# Fitting a nanobody to PTPN20

How does a binder grip a surface where charged and oily side chains lie side by side? Burying nonpolar surface is favorable, but taking water away from a charge is costly unless a partner replaces it. This site on human tyrosine-protein phosphatase non-receptor type 20 (PTPN20) poses that problem, mixing lysine and arginine with aromatic and aliphatic residues.

Target sequence: IMQEFMALELKNLPGEFNSGNQPSNREKNRYRDILPYDSTRVPLGKSKDYINASYIRIVNCGEEYFYIATQGPLLSTIDDFWQMVLENNSNVIAMITREIEGGIIKCYHYWPISLKKPLELKHFRVFLENYQILQYFIIRMFQVVEKSTGTSHSVKQLQFTKWPDHGTPASADSFIKYIRYARKSHLTGPMVVHCSAGIGRTGVFLCVDVVFCAIVKNCSFNIMDIVAQMREQRSGMVQTKEQYHFCYDIVLEV

Starting nanobody (VHH): QVQLVETGGGLVQPGGSLRLSCTASGFTFSSYRMSWVRQAPGKGLEWLSGISSSGGSTDYADSVKGRFTISRDNAKNTLYLQMNSLQPDDTAVYFCAKEGRWTLYSYPDYFDSWGQGTQVTVSS

A model of the two together, with the target as the first chain:
């Protein structure tokens, strides 16, 4: 396991970060050194405007699993985030962070605060229809209404609230239930997955989701290969050796 | 058919106590983790407490820890919630919830069955 992670860390990947490094886009990045590759970044609108987000396609046993890996939205990028979700027809957002951890803002509160007042965006209005506070995660149901047409789109956000400030969850069971619930909830578009930077916890989520889908289908899988595929499409996916080891720990618990 | 029936709700003054009961039928009660969940007027569902199938392990939301106690009697197929030091913010409909089982080959529902709920009102 350690040698696999070291091999992944040493691999040089030829990719460019020109869009994220443009002066006008630097304020759109939560971390200046965590950027999407130009080739896999998620474009916004016809002008292909910038958001710190990457398309991730993982192939295993002839099946393709499609995600958007992204940073936790900044106050200034909330409109862009919802535009991305709608333009890609995504119905699931997996949020693997609390808004504030250890006194530090990890992700802005990018959804409507109450059932009574919608979030007003430039072209959309986001309503919180319902929520459920569960032991391990919070389920929020949103209706997003396009102002010009009145058309609506349903989005389910799943916020995992039990990731510790340091390391990985002590109980894999809660995270397994979370991932499986997110997969069960998926209907359309890529699953949008984020934490703070969009590479660490996000990478673990994507890896484990693919592995469980493979196990259910009685197909082979290789964790190193899955992580290698992710890293080709967003730099540094599965950020630490502890997170990499946790991917194996979760699989062994099954 | 799974059935969960909550009783014991009512009107109580601030600082008061109530004991809720949930009678279960239609499944092997002793094989499932059970929870209490509430919904305040105009708000979403809030998980309060859970208890293991044997009753040996309990867990509580921070909002009720120290005030509420979950228990179960597997011989009577009954789940309990003892609520002490009740405050107006505890006003809600309280539901008994059955946690679904998951397997490697199925997607789990976190809670797959709910009761009709019992109203608890805390007011002067």
């Amino acid at each position: 396991i350690m040698q696999e992670f070291m091999a992944l860390e040493l691999k040089n990947l030829p990719g460019e970060f020109n869009s994220g490094n443009q002066p006008s886009n630097r304020e759109k990045n939560r971390y200046r050194d965590i950027l999407p590759y130009d080739s896999t970044r998620v474009p916004l609108g016809k002008s292909k405007d910038y958001i710190n987000a990457s398309y991730i396609r993982i192939v295993n046993c002839g099946e393709e699993y499609f995600y958007i890996a992204t940073q936790g939205p900044l106050l200034s990028t909330i409109d862009d985030f919802w535009q991305m979700v709608l333009e890609n027809n995504s119905n699931v957002i997996a949020m693997i962070t609390r808004e504030i951890e250890g006194g530090i803002i990890k992700c802005y509160h990018y959804w409507p605060i109450s059932l009574k007042k919608p979030l007003e965006l430039k072209h959309f209005r986001v309503f919180l229809e319902n929520y459920q506070i569960l032991q391990y995660f919070i389920i929020r149901m949103f209706q997003v209404v396009e102002k010009s047409t009145g058309t609506s789109h349903s989005v389910k956000q799943l916020q995992f609230t039990k990731w510790p400030d340091h390391g990985t969850p002590a109980s894999a069971d809660s995270f397994i239930k979370y991932i499986r619930y997110a997969r069960k909830s998926h209907l359309t578009g890529p699953m949008v997955v984020h934490c703070s930077a969009g590479i660490g916890r996000t990478g673990v989520f994507l890896c484990v989701d693919v592995v469980f889908c493979a196990i259910v289908k009685n197909c082979s899988f290789n964790i190193m290969d899955i992580v290698a595929q992710m890293r080709e499409q967003r730099s540094g996916m599965v950020q630490t050796k502890e997170q990499y080891h946790f991917c194996y720990d979760i699989v062994l618990e099954v | 058919q799974v059935q969960l029936v909550e009783t014991g709700g009512g009107l109580v003054q601030p600082g008061g106590s109530l004991r809720l009961s949930c009678t279960a039928s239609g499944f092997t009660f002793s094989s499932y983790r059970m929870s209490w969940v509430r919904q305040a007027p105009g708000k979403g569902l809030e998980w309060l407490s859970g208890i293991s199938s044997s009753g040996g392990s309990t867990d509580y939301a921070d909002s009720v820890k120290g005030r509420f106690t979950i228990s179960r009697d597997n011989a009577k197929n009954t789940l309990y919630l003892q609520m002490n030091s009740l405050q107006p913010d505890d006003t809600a409909v309280y539901f008994c919830a059955k946690e679904g089982r998951w397997t490697l080959y199925s997607y789990p529902d976190y809670f797959d069955s709910w009761g009709q709920g019992t109203q608890v009102t805390v007011s002067s």

All structures and outcomes here are computed, so experiments might tell a different story. Numbering is sequential along each chain and follows no antibody scheme. Each variant is compared with the baseline, the best design so far.

## The CDR3 loop

The starting binder has no reliable pose, so its residues have no contacts to assign. What happens with D109E, which lengthens an acidic side chain in CDR3, the third binding loop?

Prediction: The variant scores as poorly as the start and is set aside. One extra methylene with the same charge leaves the pose unresolved.

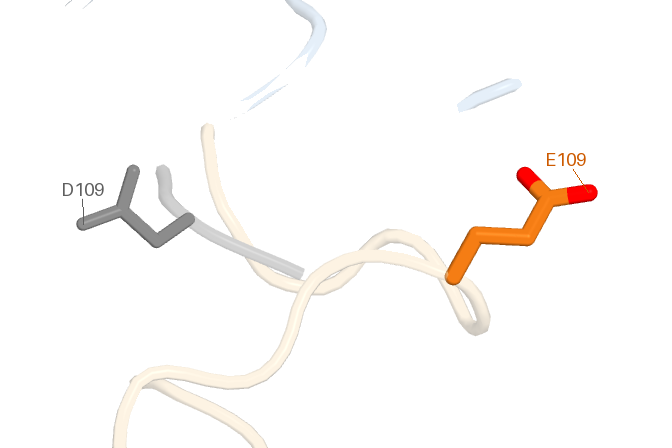
D109E, with the old binder laid onto the new pose and no target residue near enough to draw; close-ups show old side chains in gray, new ones in orange and target residues in blue. Only one of the repeated predictions is pictured each time, with dashes for its possible hydrogen bonds; the text goes by what most predictions agree on, which may be fewer bonds.

What about Y105W, which enlarges an aromatic side chain in the same unplaced loop?

Prediction: Predicted affinity stays just as poor. A bigger ring here does not settle the binder, and the start remains the baseline.

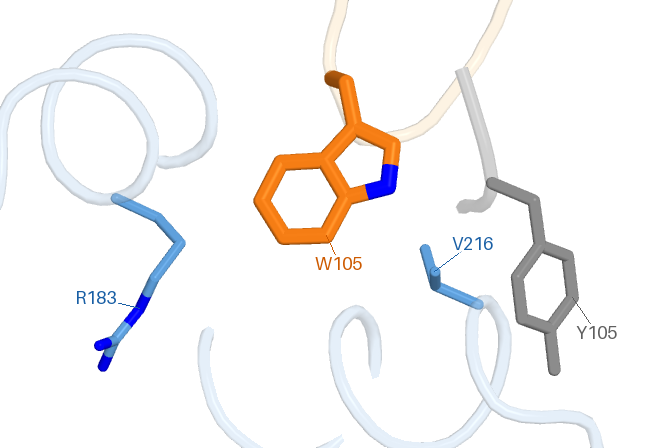
Y105W near target R183 and V216, with the old binder laid onto the new pose.

Y107W/P108S enlarges another CDR3 ring and replaces the rigid proline beside it. Neither old residue has a defined partner. How does the pair fare?

Prediction: It scores far above the start and becomes the baseline. A clear pose emerges, with W107 resting against target Y181 and K184 and making a backbone hydrogen bond to K184, which S108 only grazes. Nonpolar contact with the tyrosine ring and the lysine's carbon chain may help, as may altered loop geometry, but neither edit can be credited alone.

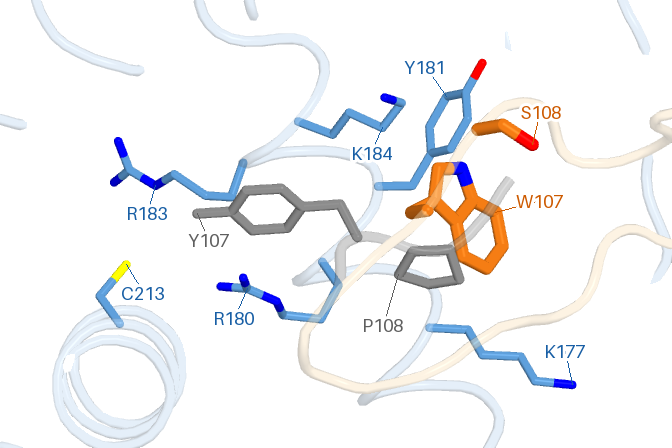
Y107W/P108S among target residues including R180, Y181 and K184.

Now consider S35N/W107L/S108P. S35, in CDR1, has no lasting target contact, W107 lies against target Y181 and K184, and S108 brushes K184. Which way does this go?

Prediction: Affinity probably falls, so the baseline stands. L107 contacts target R180 and K184 but not Y181. Both L107 and P108 make backbone hydrogen bonds to K184, and binder E99 gains a salt bridge to target K177. These contacts do not clearly explain a decline or single out an edit.

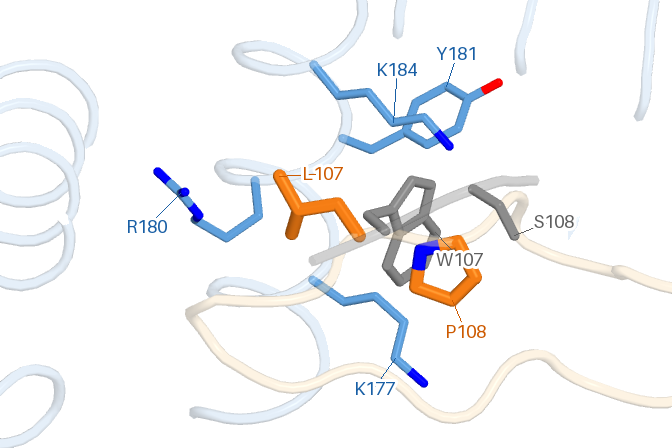
W107L/S108P beside target K177, R180, Y181 and K184.

## The framework and CDR3

Framework residue Q87 makes no consistent contact with the target. Does adding a positive charge through Q87K matter?

Prediction: The variant scores about level with the baseline and is not kept. K87 finds no partner either, which likely explains the tie. Contacts appear between binder E46 and target I133, and between binder W107 and target K177, without evident benefit.

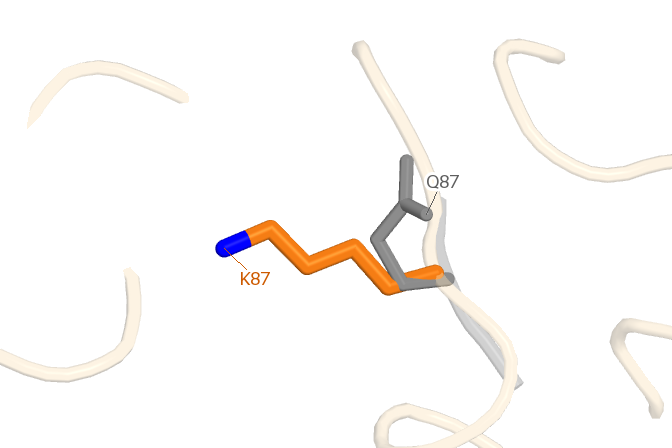
Q87K, with no target residue close enough to show.

What does W107L do alone, replacing the indole against target Y181 and K184 with a smaller, branched side chain?

Prediction: Predicted affinity hardly moves, and the baseline keeps W107. Leucine preserves both contacts and the backbone hydrogen bond while also reaching target R180, and binder Y110 gains contact with target K177. The position apparently accepts nonpolar bulk without requiring a ring.

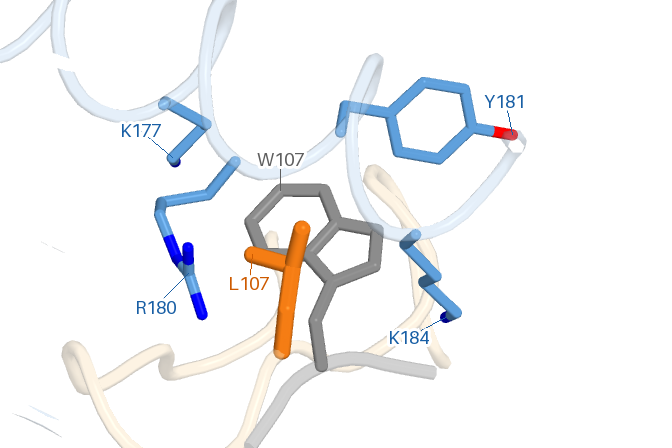
W107L with target K177, R180, Y181 and K184.

K43E/L45R/A75V/W107L joins that swap to three framework edits. K43 skims target L115 and Y131. L45 leans on target Q132 and forms backbone-to-backbone hydrogen bonds with Y131 and I133, while A75 has no stable contact. What should we expect?

Prediction: This variant scores slightly above the baseline, and all four edits carry forward. E43 hydrogen-bonds to target Y131, R45 keeps the backbone pairing but loses the Q132 contact, and V75 remains uninvolved. L107 lies against target R180, Y181 and K184. Binder S108 and Y110 gain backbone hydrogen bonds to Y181, and binder D59 meets target Q135.

Since W107L alone is neutral, the framework edits plausibly contribute, perhaps through the new bond to the target's strand. Their separate shares are unknown.

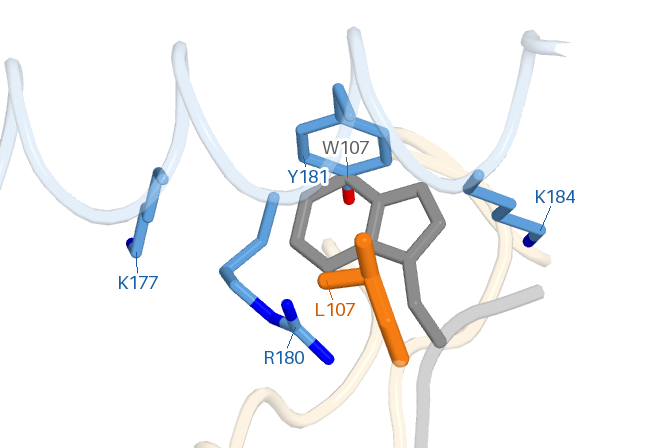
The W107L edit of this variant, beside target K177, R180, Y181 and K184.

Within CDR3, L107 now touches target R180, Y181 and K184, and F111 touches target L134. How does L107W/F111T compare?

Prediction: Predicted affinity falls sharply, and both edits are discarded. W107 retains the Y181 contact and the backbone bond to K184, but T111 has no steady partner. Binder S108 loses its bonds to target Y181 and K184, and binder Y110 shifts from target F137 to Q135. Tryptophan and leucine score alike at 107 in the earlier setting, so F111T is the likelier cause, though it is not tested alone. A small polar residue probably cannot replace a phenyl ring against leucine.

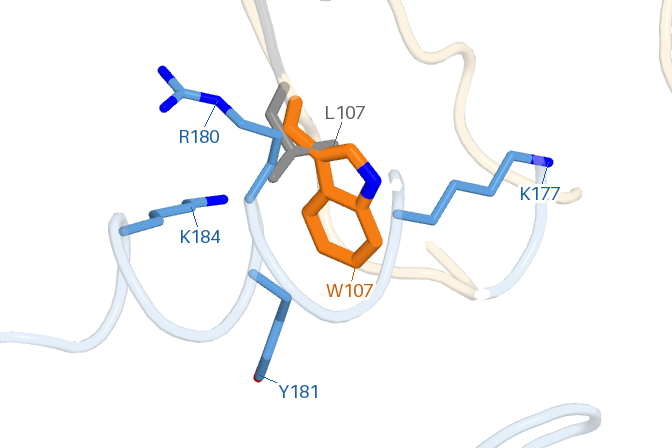
L107W next to target K177, R180, Y181 and K184.

## Around target K184

Binder S108 makes backbone hydrogen bonds to target Y181 and K184, while framework N84 has no regular contact. What follows from N84D/S108P?

Prediction: There is little change, and the baseline holds. P108 keeps both bonds, and D84 engages nothing on the target. Binder E99 pairs with target K177 and binder L104 reaches target V216, but binder R33 and D59 lose touch with target Q135. The gains and losses may offset each other.

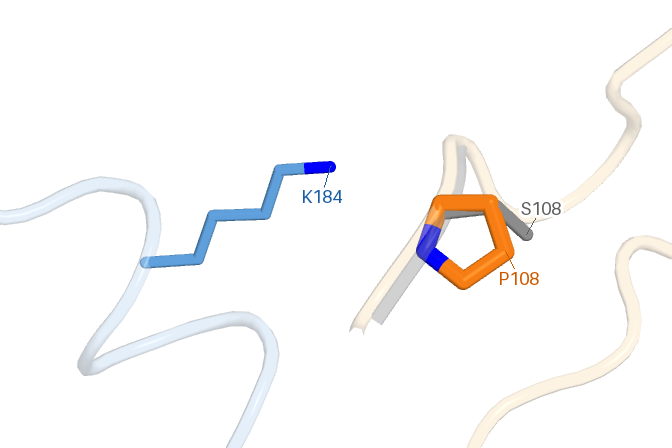
The S108P edit of this pair, near target K184.

And if S108P comes by itself, replacing the same doubly bonded serine?

Prediction: It too scores about even and is not adopted. P108 bonds only to target K184. The E99 salt bridge appears again, binder W102 trades target I176 for R180 and Y181, and binder L107 and D59 lose contact with target Y181 and Q135, respectively. The serine hydroxyl seems dispensable, which fits a position that interacts through backbone bonds.

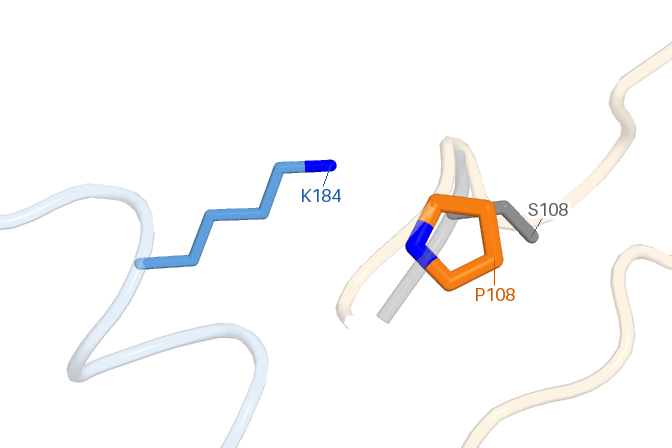
S108P alone, beside target K184.

In CDR3, D109 forms a salt bridge with target K184, whereas framework T7 has no persistent contact. With a pose now established, what does T7S/D109E do?

Prediction: Modelled affinity is essentially unchanged, so neither edit stays. E109 keeps the bridge, and S7 gains no partner. Binder E99 bridges to target K177, while binder S108 loses its bond to K184. The flexible lysine can presumably accommodate either length of acid.

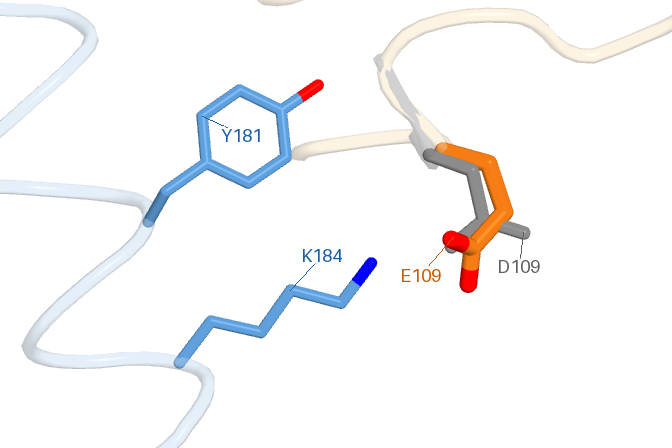
D109E with target Y181 and K184.

F95Y/S108P adds a hydroxyl to a framework ring with no steady target contact, and again replaces the serine bonded to target Y181 and K184. Where does it land?

Prediction: Predicted affinity rises slightly, making this the baseline. Y95 has no steady contact either, P108 keeps the bond to Y181 only, and binder D59 no longer presses against target Q135. Because S108P alone is neutral, the gain seems to involve F95Y or the combination. The contacts do not explain it.

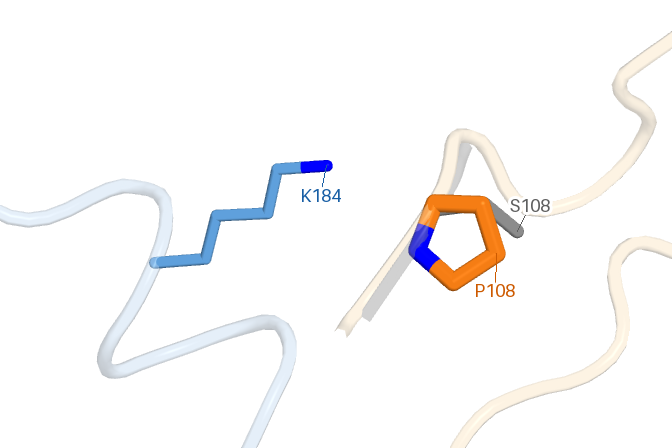
The S108P edit of F95Y/S108P, near target K184.

## The aromatic side chains of CDR3

Binder W102 lies against target I176 and K177, on a helix rich in positive charge. How does an acid fare there, in W102E?

Prediction: The variant scores far below the baseline, and W102 stays. E102 does form a salt bridge with target R180, binder T103 adds a backbone bond to it, and binder D59 settles back against target Q135. But binder L104 loses its packing against target R180 and F212, and binder R33 loses its bond to Q135. A salt bridge must compete with water, and here it probably cannot repay the lost nonpolar contact.

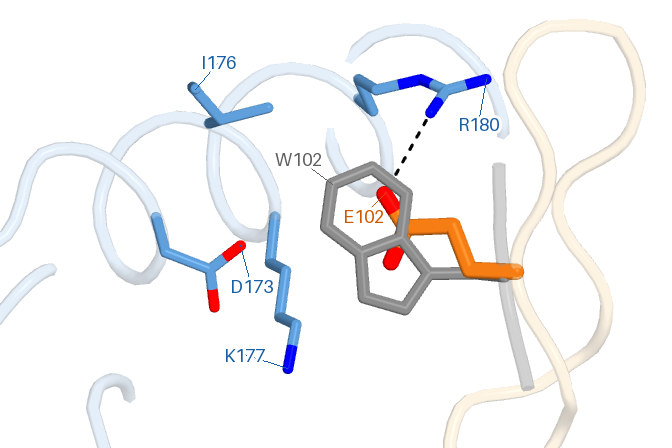
W102E among target D173, I176, K177 and R180.

Binder Y110 sits among target L134, F137 and Y181, with a backbone hydrogen bond to Y181. What comes of Y110M, which offers a flexible nonpolar chain?

Prediction: Computed affinity falls, and the edit is dropped. M110 still touches L134 and F137 but loses both interactions with Y181. Binder L107 and P108 lose their backbone bonds, and binder F111 parts from target L134. The rigid ring likely spans this patch and braces its neighbors in a way methionine cannot.

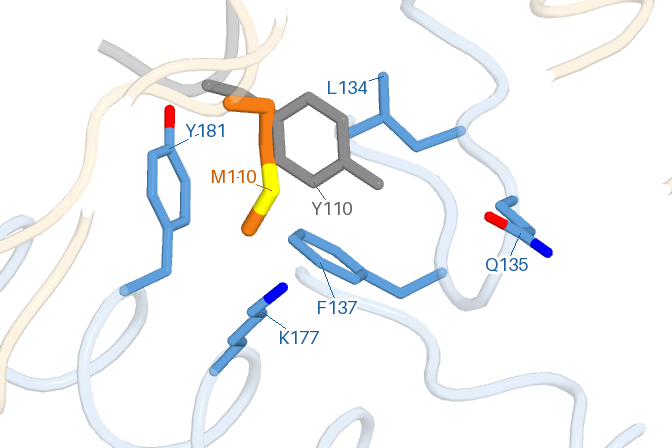
Y110M with target L134, Q135, F137, K177 and Y181.

## The whole interface

The best design is the baseline reached with F95Y/S108P, and its predicted affinity is far above that of the start. Its net edits are K43E/L45R/A75V/F95Y/Y107L, since position 108 has returned to proline.

Final sequence: QVQLVETGGGLVQPGGSLRLSCTASGFTFSSYRMSWVRQAPGEGREWLSGISSSGGSTDYADSVKGRFTISRDNVKNTLYLQMNSLQPDDTAVYYCAKEGRWTLYSLPDYFDSWGQGTQVTVSS

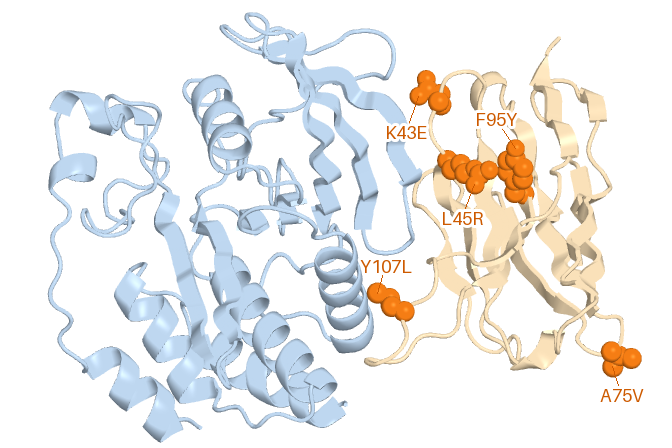
The final complex, with the target in pale blue, the binder in pale orange and side chains that differ from the start as orange spheres.

So what does PTPN20 want from a binder? The predictions favor large aromatics in CDR3: W102 against target I176 and K177, Y110 across target L134, F137 and Y181, and probably F111 against L134. Position 107 takes leucine or tryptophan against target Y181 and K184. Binder L104 and Y105 extend the nonpolar contact to target F212 and V216, respectively.

Around this core, the models accept serine or proline at 108, and either acid at 109 opposite target K184. The framework also takes part, pairing its backbone at 45 and 47 with the target strand from Y131 to I133, while binder E43 bonds to Y131.

The predictions argue against trading the ring at 102 for an acid, the ring at 110 for a flexible chain or, less certainly, the ring at 111 for a small polar group. Although the site carries plenty of positive charge, they favor preserving nonpolar contact over adding salt bridges.